The target is an antibiotic biosynthesis monooxygenase from Solirubrobacterales, or possibly one domain of it.

Target sequence: MPVGVFATWFPLPGREAEVEALLRTMRTYTMTEPGCVAYELHRLPTGFLLYEQYVDLAAIEAHHATSYYRELVAGRGPALVERREVVRAETI

Its binding site lies where helices meet strands, and the starting design is a helical minibinder of 85 residues.

Starting sequence: HRRRSLEQVLEFLEELRRILARAPESDPERTAAELRRRIEERRRRVDDPRLREFLRVLENEFSFGSSLDDSRRAVRRARRRARRQ

Co-folded model of the target and the binder:
Amino acid sequence: MPVGVFATWFPLPGREAEVEALLRTMRTYTMTEPGCVAYELHRLPTGFLLYEQYVDLAAIEAHHATSYYRELVAGRGPALVERREVVRAETI
Amino acid sequence: HRRRSLEQVLEFLEELRRILARAPESDPERTAAELRRRIEERRRRVDDPRLREFLRVLENEFSFGSSLDDSRRAVRRARRRARRQ
Repeated sequence: MPVGVFATWFPLPGREAEVEALLRTMRTYTMTEPGCVAYELHRLPTGFLLYEQYVDLAAIEAHHATSYYRELVAGRGPALVERREVVRAETI
Repeated sequence: HRRRSLEQVLEFLEELRRILARAPESDPERTAAELRRRIEERRRRVDDPRLREFLRVLENEFSFGSSLDDSRRAVRRARRRARRQ
């Protein structure tokens, strides 16, 4: 079952460019994953909205296991943002 | 004062590690949410700005993962971060 992920990143003041660079880097790497169908990055007045789509839950798990996800998203992301909100949805 | 703060942080991180060791594999997002609630509660009671910032980052780390393994890595990362300060 295809799975969609909607993630909103709210950067700390002054850290917007770092978050954008991180997300653009993530897009480049993630688009090479066989299980990734889409990785779309959008700018909001308050931050960034990211839409991702994967072929199934195992593809999301594989994405989270990559070295770049662990270093960039899990490692650097938390200090750059006020918060991050994620909604996972079955793609119908 | 700083030594006491570090000991409190490491003790709290050990508490979180123990919760994760007993957590059911069936609902990792519920476990992460429980951890975030505990961190938020602790952060509200702390006046030290460095400790509040540490806890803010820690709370965020449980918003970036979707598995118990992600949560375990977050605790390990936080422990390393605490020792560097």

The target's helices contribute His64, Tyr69, Val73, Ala74, Gly77, Pro78 and Ala79 to the site. Its strands supply Trp9, Glu82, Arg83, Arg84 and Val86, and its loops add Leu12 and Val81.

The binder initially meets this surface mainly through its third helix, which carries Arg56, Val57, Asn60, Glu61, Ser63 and Phe64. Ser66 in the following loop hydrogen-bonds to target His64, while Arg73 and Arg77 in the fourth helix touch target Arg70 and Ala74, respectively.

All structures and outcomes here come from computed predictions of the interface, and none from measurement. Each trial mutates the best design so far, called the incumbent.

The first trial combines N60F and E61I in the third helix. Asn60 hydrogen-bonds to the backbone of target Pro78 and Val81, and both Asn60 and Glu61 rest against that proline. Applied to this binder, the pair is predicted to be highly detrimental to binding. The variant cannot be placed reliably on the target, and the starting design stays. Phenylalanine cannot make the amide's hydrogen bonds, which may explain the loss, though E61I could contribute.

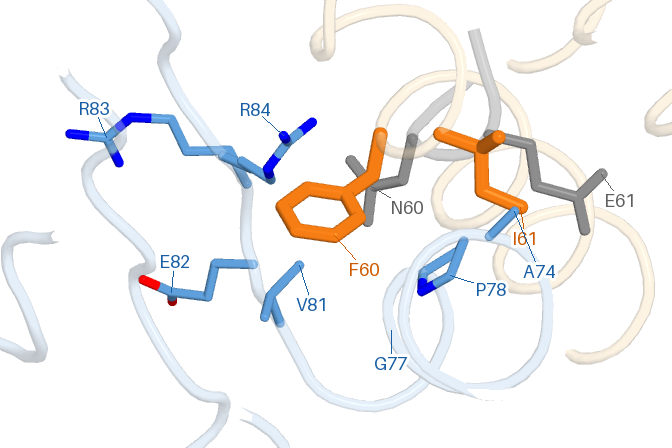
N60F and E61I laid onto the earlier pose near target Pro78 and Val81, with old side chains gray, new ones orange and target residues blue. Only one of the repeated predictions is pictured each time, with dashes for its possible hydrogen bonds; the discussion ignores those that don't recur across predictions.

Trial 2 makes S26A and S63N. Ser26 sits in a loop without steady target contact, while Ser63 hydrogen-bonds through its backbone to target Arg84. In silico, the variant's affinity improves over the incumbent, and both mutations are carried forward.

Asn63 keeps the original bond, adds hydrogen bonds to the backbone and side chain of target Arg84, and packs against it. Binder Arg56 gains contacts with target Pro78 and Glu82, while binder Val57 loses its packing and Ser66 its hydrogen bond. Ala26 makes no steady contact, so the longer reach of the amide is the likelier cause, although it is not tested alone.

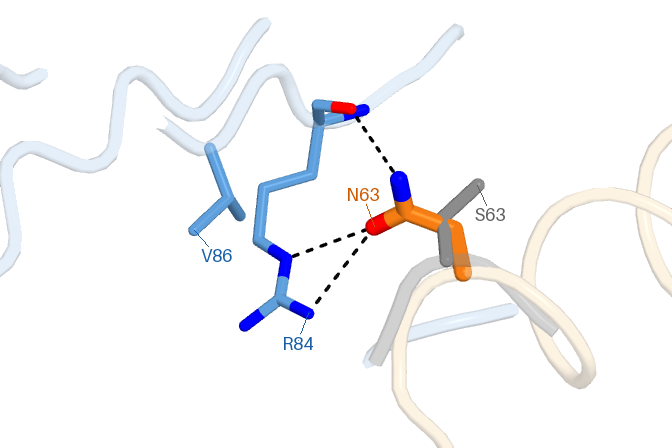
S63N beside target Arg84 and Val86.

Next come R56Y, N63Q and S66L. Arg56 lies against target Leu12 and Glu82 and hydrogen-bonds to the backbone of Pro78 and Val81. Asn63 holds target Arg84, and Ser66 touches target His64. With these mutations in place, predicted binding falls sharply. No dependable complex emerges. Tyrosine cannot reproduce arginine's array of hydrogen-bond donors, and glutamine may overshoot its partner, but the three effects cannot be separated.

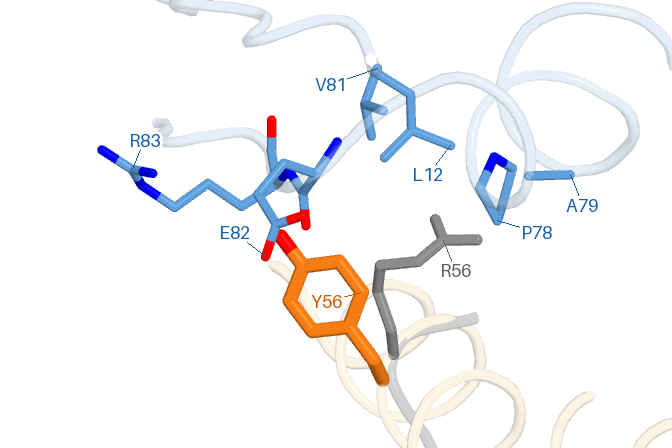
R56Y overlaid on the earlier pose near target Leu12, Pro78, Val81 and Glu82.

Trial 4, R56E with N60K, changes both residues that hydrogen-bond to the backbone of target Pro78 and Val81. Against the incumbent, modelled binding is much weaker. The binder's position becomes uncertain. Exposed backbone carbonyls need donors, so glutamate is probably a poor partner for them. Lysine can donate, but its length and geometry differ from asparagine's.

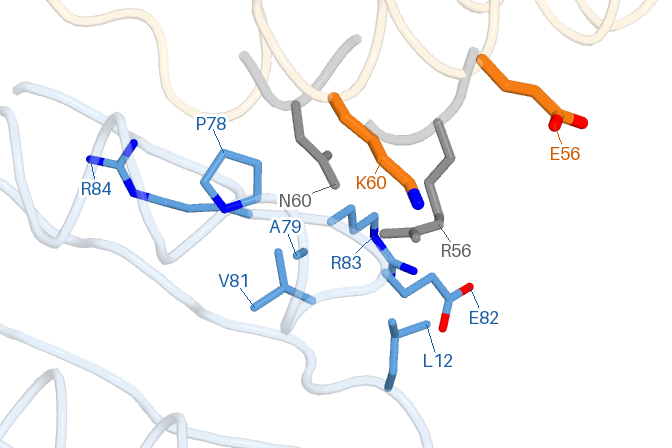
N60K and R56E near target Leu12, Pro78 and Val81.

Trial 5 brings together R44E, N63S and S66H. Arg44, in the second helix, has no steady target contact, whereas Asn63 bonds to target Arg84 and Ser66 touches target His64. Within the binder, these changes decrease predicted affinity, and none is kept.

Ser63 retains the hydrogen bonds involving backbone atoms but loses the packing and the additional side-chain bond with target Arg84. His66 packs against and hydrogen-bonds to target His64 and Tyr69, and binder Arg56 and Val57 gain contacts around target Ala79. The looser hold at position 63, the charge reversal at 44, or both may outweigh those gains.

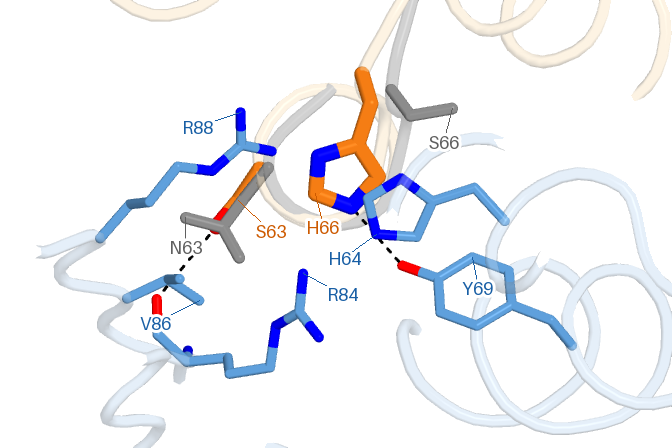
S66H and N63S with target His64, Tyr69 and Arg84.

Trial 6 makes E61D, N63D and F64L. Glu61 touches target Pro78, and Asn63 engages target Arg84. Phe64 nestles among target Trp9, Val73, Gly77, Pro78, Val81 and Arg84, with its backbone bonded to Tyr69. For this trio, the computed binding verdict is strongly unfavorable. No trustworthy arrangement is found. Leucine may fill the largely hydrophobic pocket less well than a flat ring, and aspartate at 63 lacks the amide's donor group.

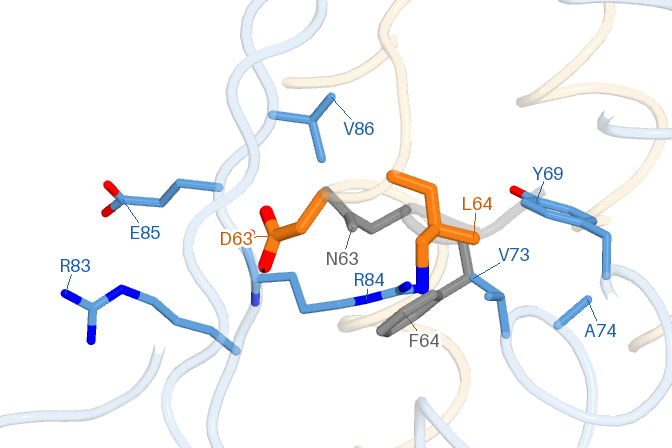
F64L and N63D near target Tyr69, Val73 and Arg84.

N60S and N63S then shorten two amides, one bonded to the backbone of target Pro78 and Val81, the other to target Arg84. Applied to the incumbent, they are predicted to be very harmful to binding. The binding mode is unresolved. Earlier designs dock with serine at 63, so suspicion falls mainly on Ser60, which may be too short to bridge the two backbone groups.

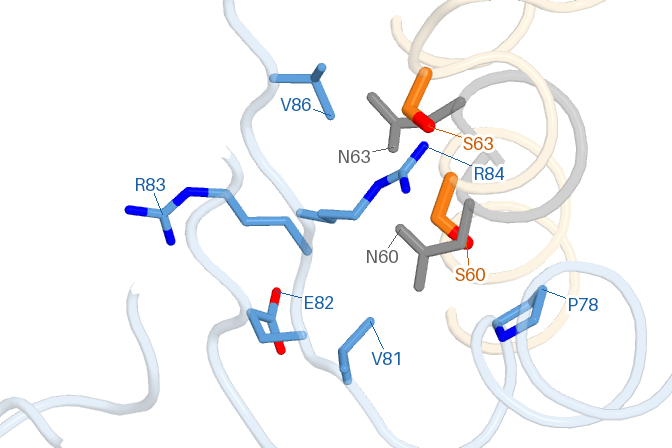
N60S and N63S on the earlier pose, with target Pro78, Val81 and Arg84.

Trial 8 pairs N63S with F64Y, altering the amide on target Arg84 and the ring that sits among target Trp9, Val73 and Val81. In silico, affinity declines steeply relative to the incumbent. The variant has no convincing placement. Tyrosine adds only a hydroxyl, but burying it in a snug, nonpolar pocket could be costly, on top of whatever is lost with Asn63.

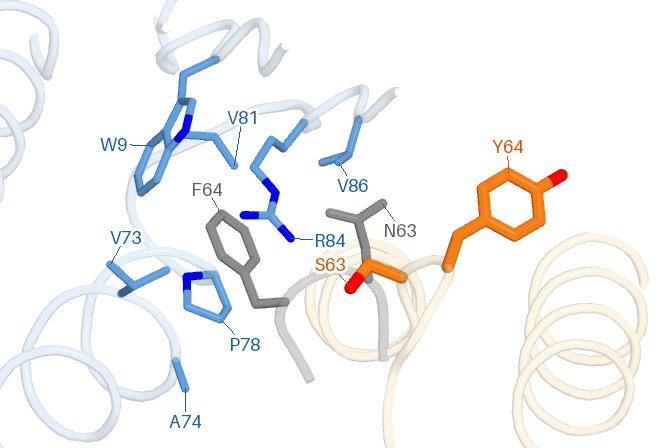
F64Y and N63S superimposed on the earlier pose near target Trp9, Val73 and Arg84.

In trial 9, E61Y and N63K replace the glutamate against target Pro78 and the asparagine against target Arg84. With both in place, expected binding drops a long way. The contacts cannot be read reliably. Lysine would bring a positive charge close to the target's arginine, and a bulky tyrosine might crowd the proline.

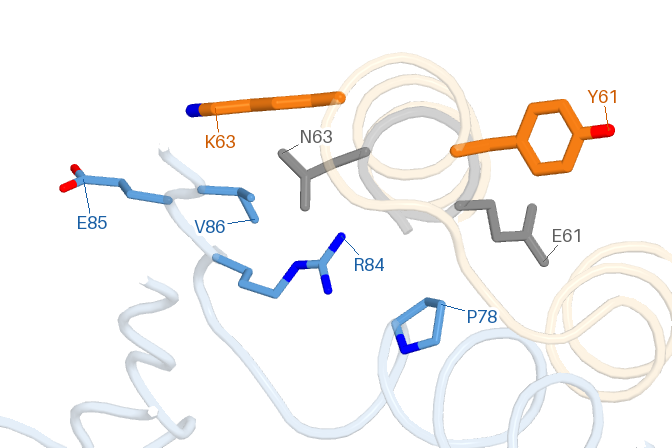
E61Y and N63K laid onto the earlier pose beside target Pro78 and Arg84.

Trial 10 makes S66H and R73A. Ser66 touches target His64 from the binder's loop, and Arg73 has no steady target contact in the incumbent. Compared with that design, predicted binding is stronger, and the variant becomes the incumbent.

His66 packs against target His64 and Tyr69 and hydrogen-bonds to both, plausibly because a polar ring suits two polar aromatic neighbors. Ala73 makes no steady contact, though removing a positive charge could ease repulsion from target Arg70. The same histidine contacts appear in trial 5, which suggests that the loss there comes from the accompanying mutations.

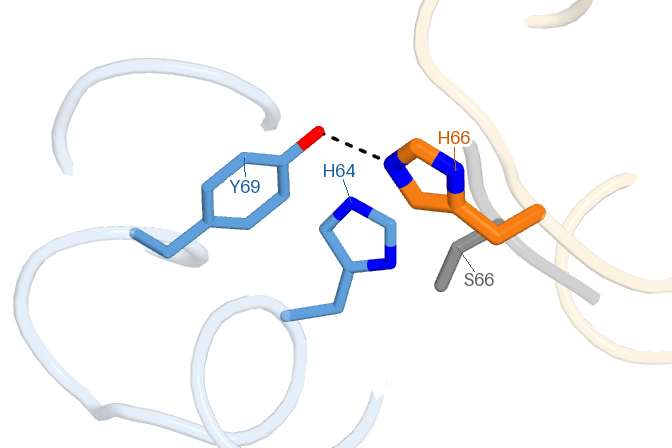
S66H beside target His64 and Tyr69.

R56E and F64N follow. Arg56 contacts target Leu12, Pro78, Val81 and Glu82, and Phe64 fills the pocket by target Trp9. Within the binder, the two changes greatly decrease modelled affinity. No reliable docking results. Glutamate would face the like charge of target Glu82, and a small polar amide is probably a poor substitute for a buried ring.

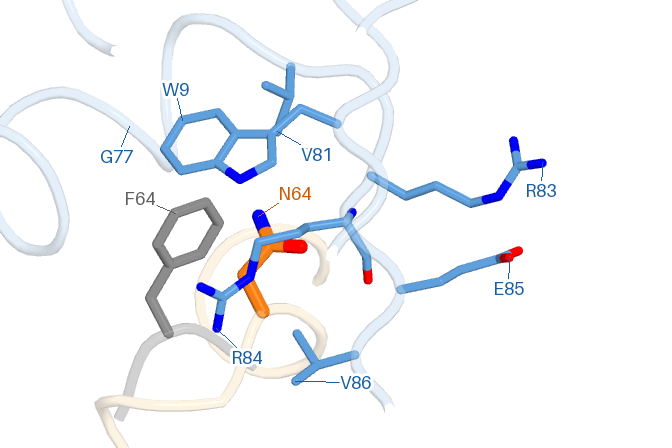
F64N overlaid on the earlier pose among target Trp9, Gly77, Val81 and Arg84.

Trial 12 uses E61A and F64M, trimming the side chain on target Pro78 and replacing the ring in the neighboring pocket. Here the predicted binding verdict is heavily unfavorable. The complex is poorly defined. Methionine is hydrophobic but flexible, so the pocket may need the ring's shape as well as its nonpolar character. The loss of Glu61 could also be responsible.

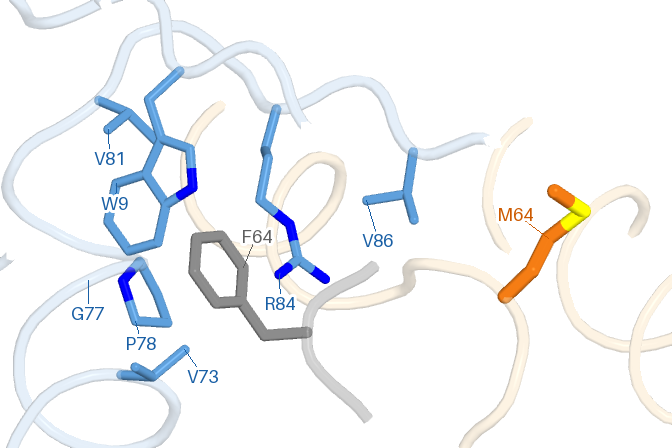
F64M on the earlier pose, with target Trp9, Val73, Pro78 and Val81.

Trial 13 introduces R2H and L10E in the first helix and E59R in the third. None of the old residues touches the target steadily. Applied to this binder, the set is predicted to be beneficial for binding, and all three are carried forward.

Arg59 forms a salt bridge with target Glu82 and hydrogen-bonds to its backbone, while His2 and Glu10 make no steady contact. Replacing a like charge with an opposite one near the target's glutamate is the most plausible reason, although indirect effects of the other two mutations remain possible.

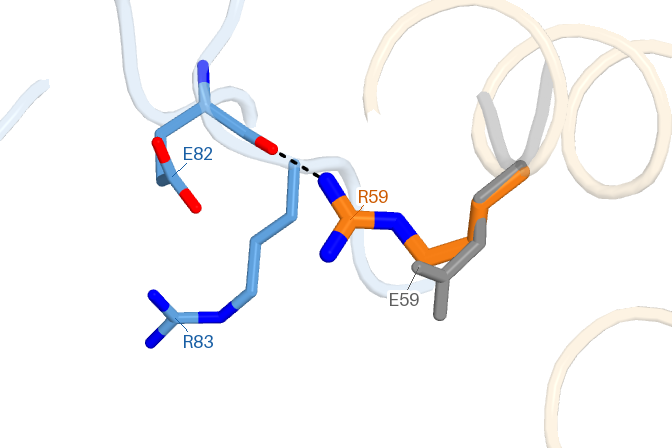
E59R beside target Glu82 and Arg83.

Trial 14 makes R56S, V57T and R59M. Both arginines contact target Glu82, Arg56 also bonds to the backbone of target Pro78 and Val81, and Val57 only grazes target Pro78 and Ala79. In silico, affinity sinks far below the incumbent's. The binder finds no well-supported position. Losing two long, positively charged donors probably matters more than the modest change at 57.

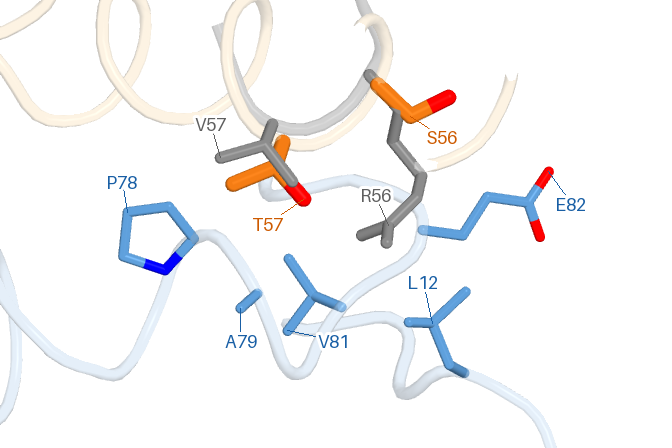
R56S and V57T near target Leu12, Pro78, Ala79 and Glu82.

Trial 15 combines R56F, E61P and N63I. Arg56 and Asn63 hydrogen-bond to the target's backbone, and Glu61 leans on target Pro78. With these in place, computed binding falls steeply. There is no credible bound structure to inspect. Neither phenylalanine nor isoleucine offers side-chain hydrogen bonds, and proline may distort the helix that carries most of the interface.

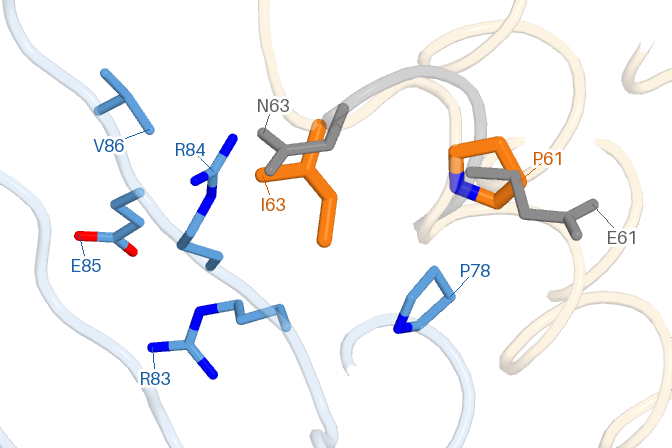
N63I and E61P superimposed on the earlier pose near target Pro78 and Arg84.

Trial 16 pairs R22G with E61A. Arg22, in the first helix, has no steady target contact, and Glu61 touches only target Pro78. Relative to the incumbent, predicted binding is far weaker. The placement is uncertain, and that small contact does not explain so large a loss. Glycine might loosen the first helix, or Glu61 might support the binder's own fold.

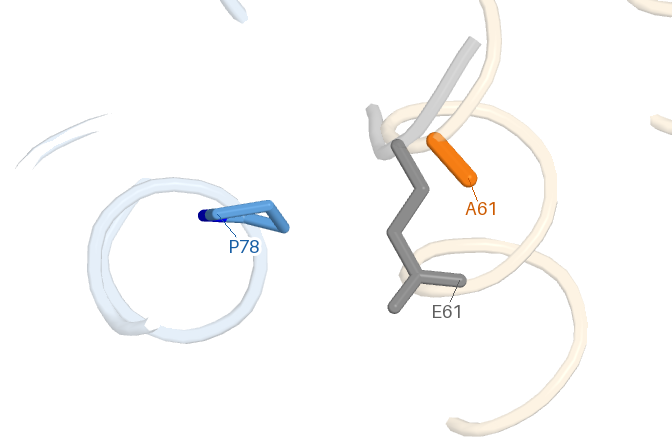
E61A laid onto the earlier pose beside target Pro78.

The best design is therefore the incumbent from trial 13, carrying R2H, L10E, S26A, E59R, S63N, S66H and R73A. It is predicted to bind far better than the starting design. Its confidently modelled interface also includes a salt bridge from Arg43, an unmutated residue in the binder's second helix, to target Glu82.

Final sequence: HHRRSLEQVEEFLEELRRILARAPEADPERTAAELRRRIEERRRRVDDPRLREFLRVLRNEFNFGHSLDDSRAAVRRARRRARRQ

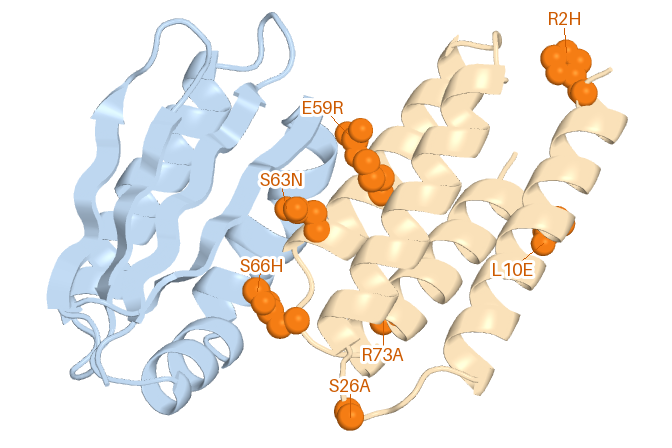
The whole final complex, with the target pale blue, the binder pale orange and side chains that differ from the start as orange spheres.

For this target, the predictions favor a helix that seats Phe64 in the pocket by target Trp9, Val73 and Val81 and flanks it with hydrogen bonds. Binder Arg56 and Asn60 supply donors to the backbone of target Pro78 and Val81, and the amide of Asn63 engages target Arg84. At the edges, the favored design offers positive charge to target Glu82 through Arg43 and Arg59, and a polar ring, His66, to target His64 and Tyr69.

The predictions argue against replacing the phenyl ring at 64, putting acidic or hydrophobic residues in place of the donors at 56, 60 and 63, or changing their reach. Glu61 is also best retained, since every variant that alters it fares far worse, for reasons that remain unclear. Because every trial changes several residues, each of these preferences is an inference from combinations.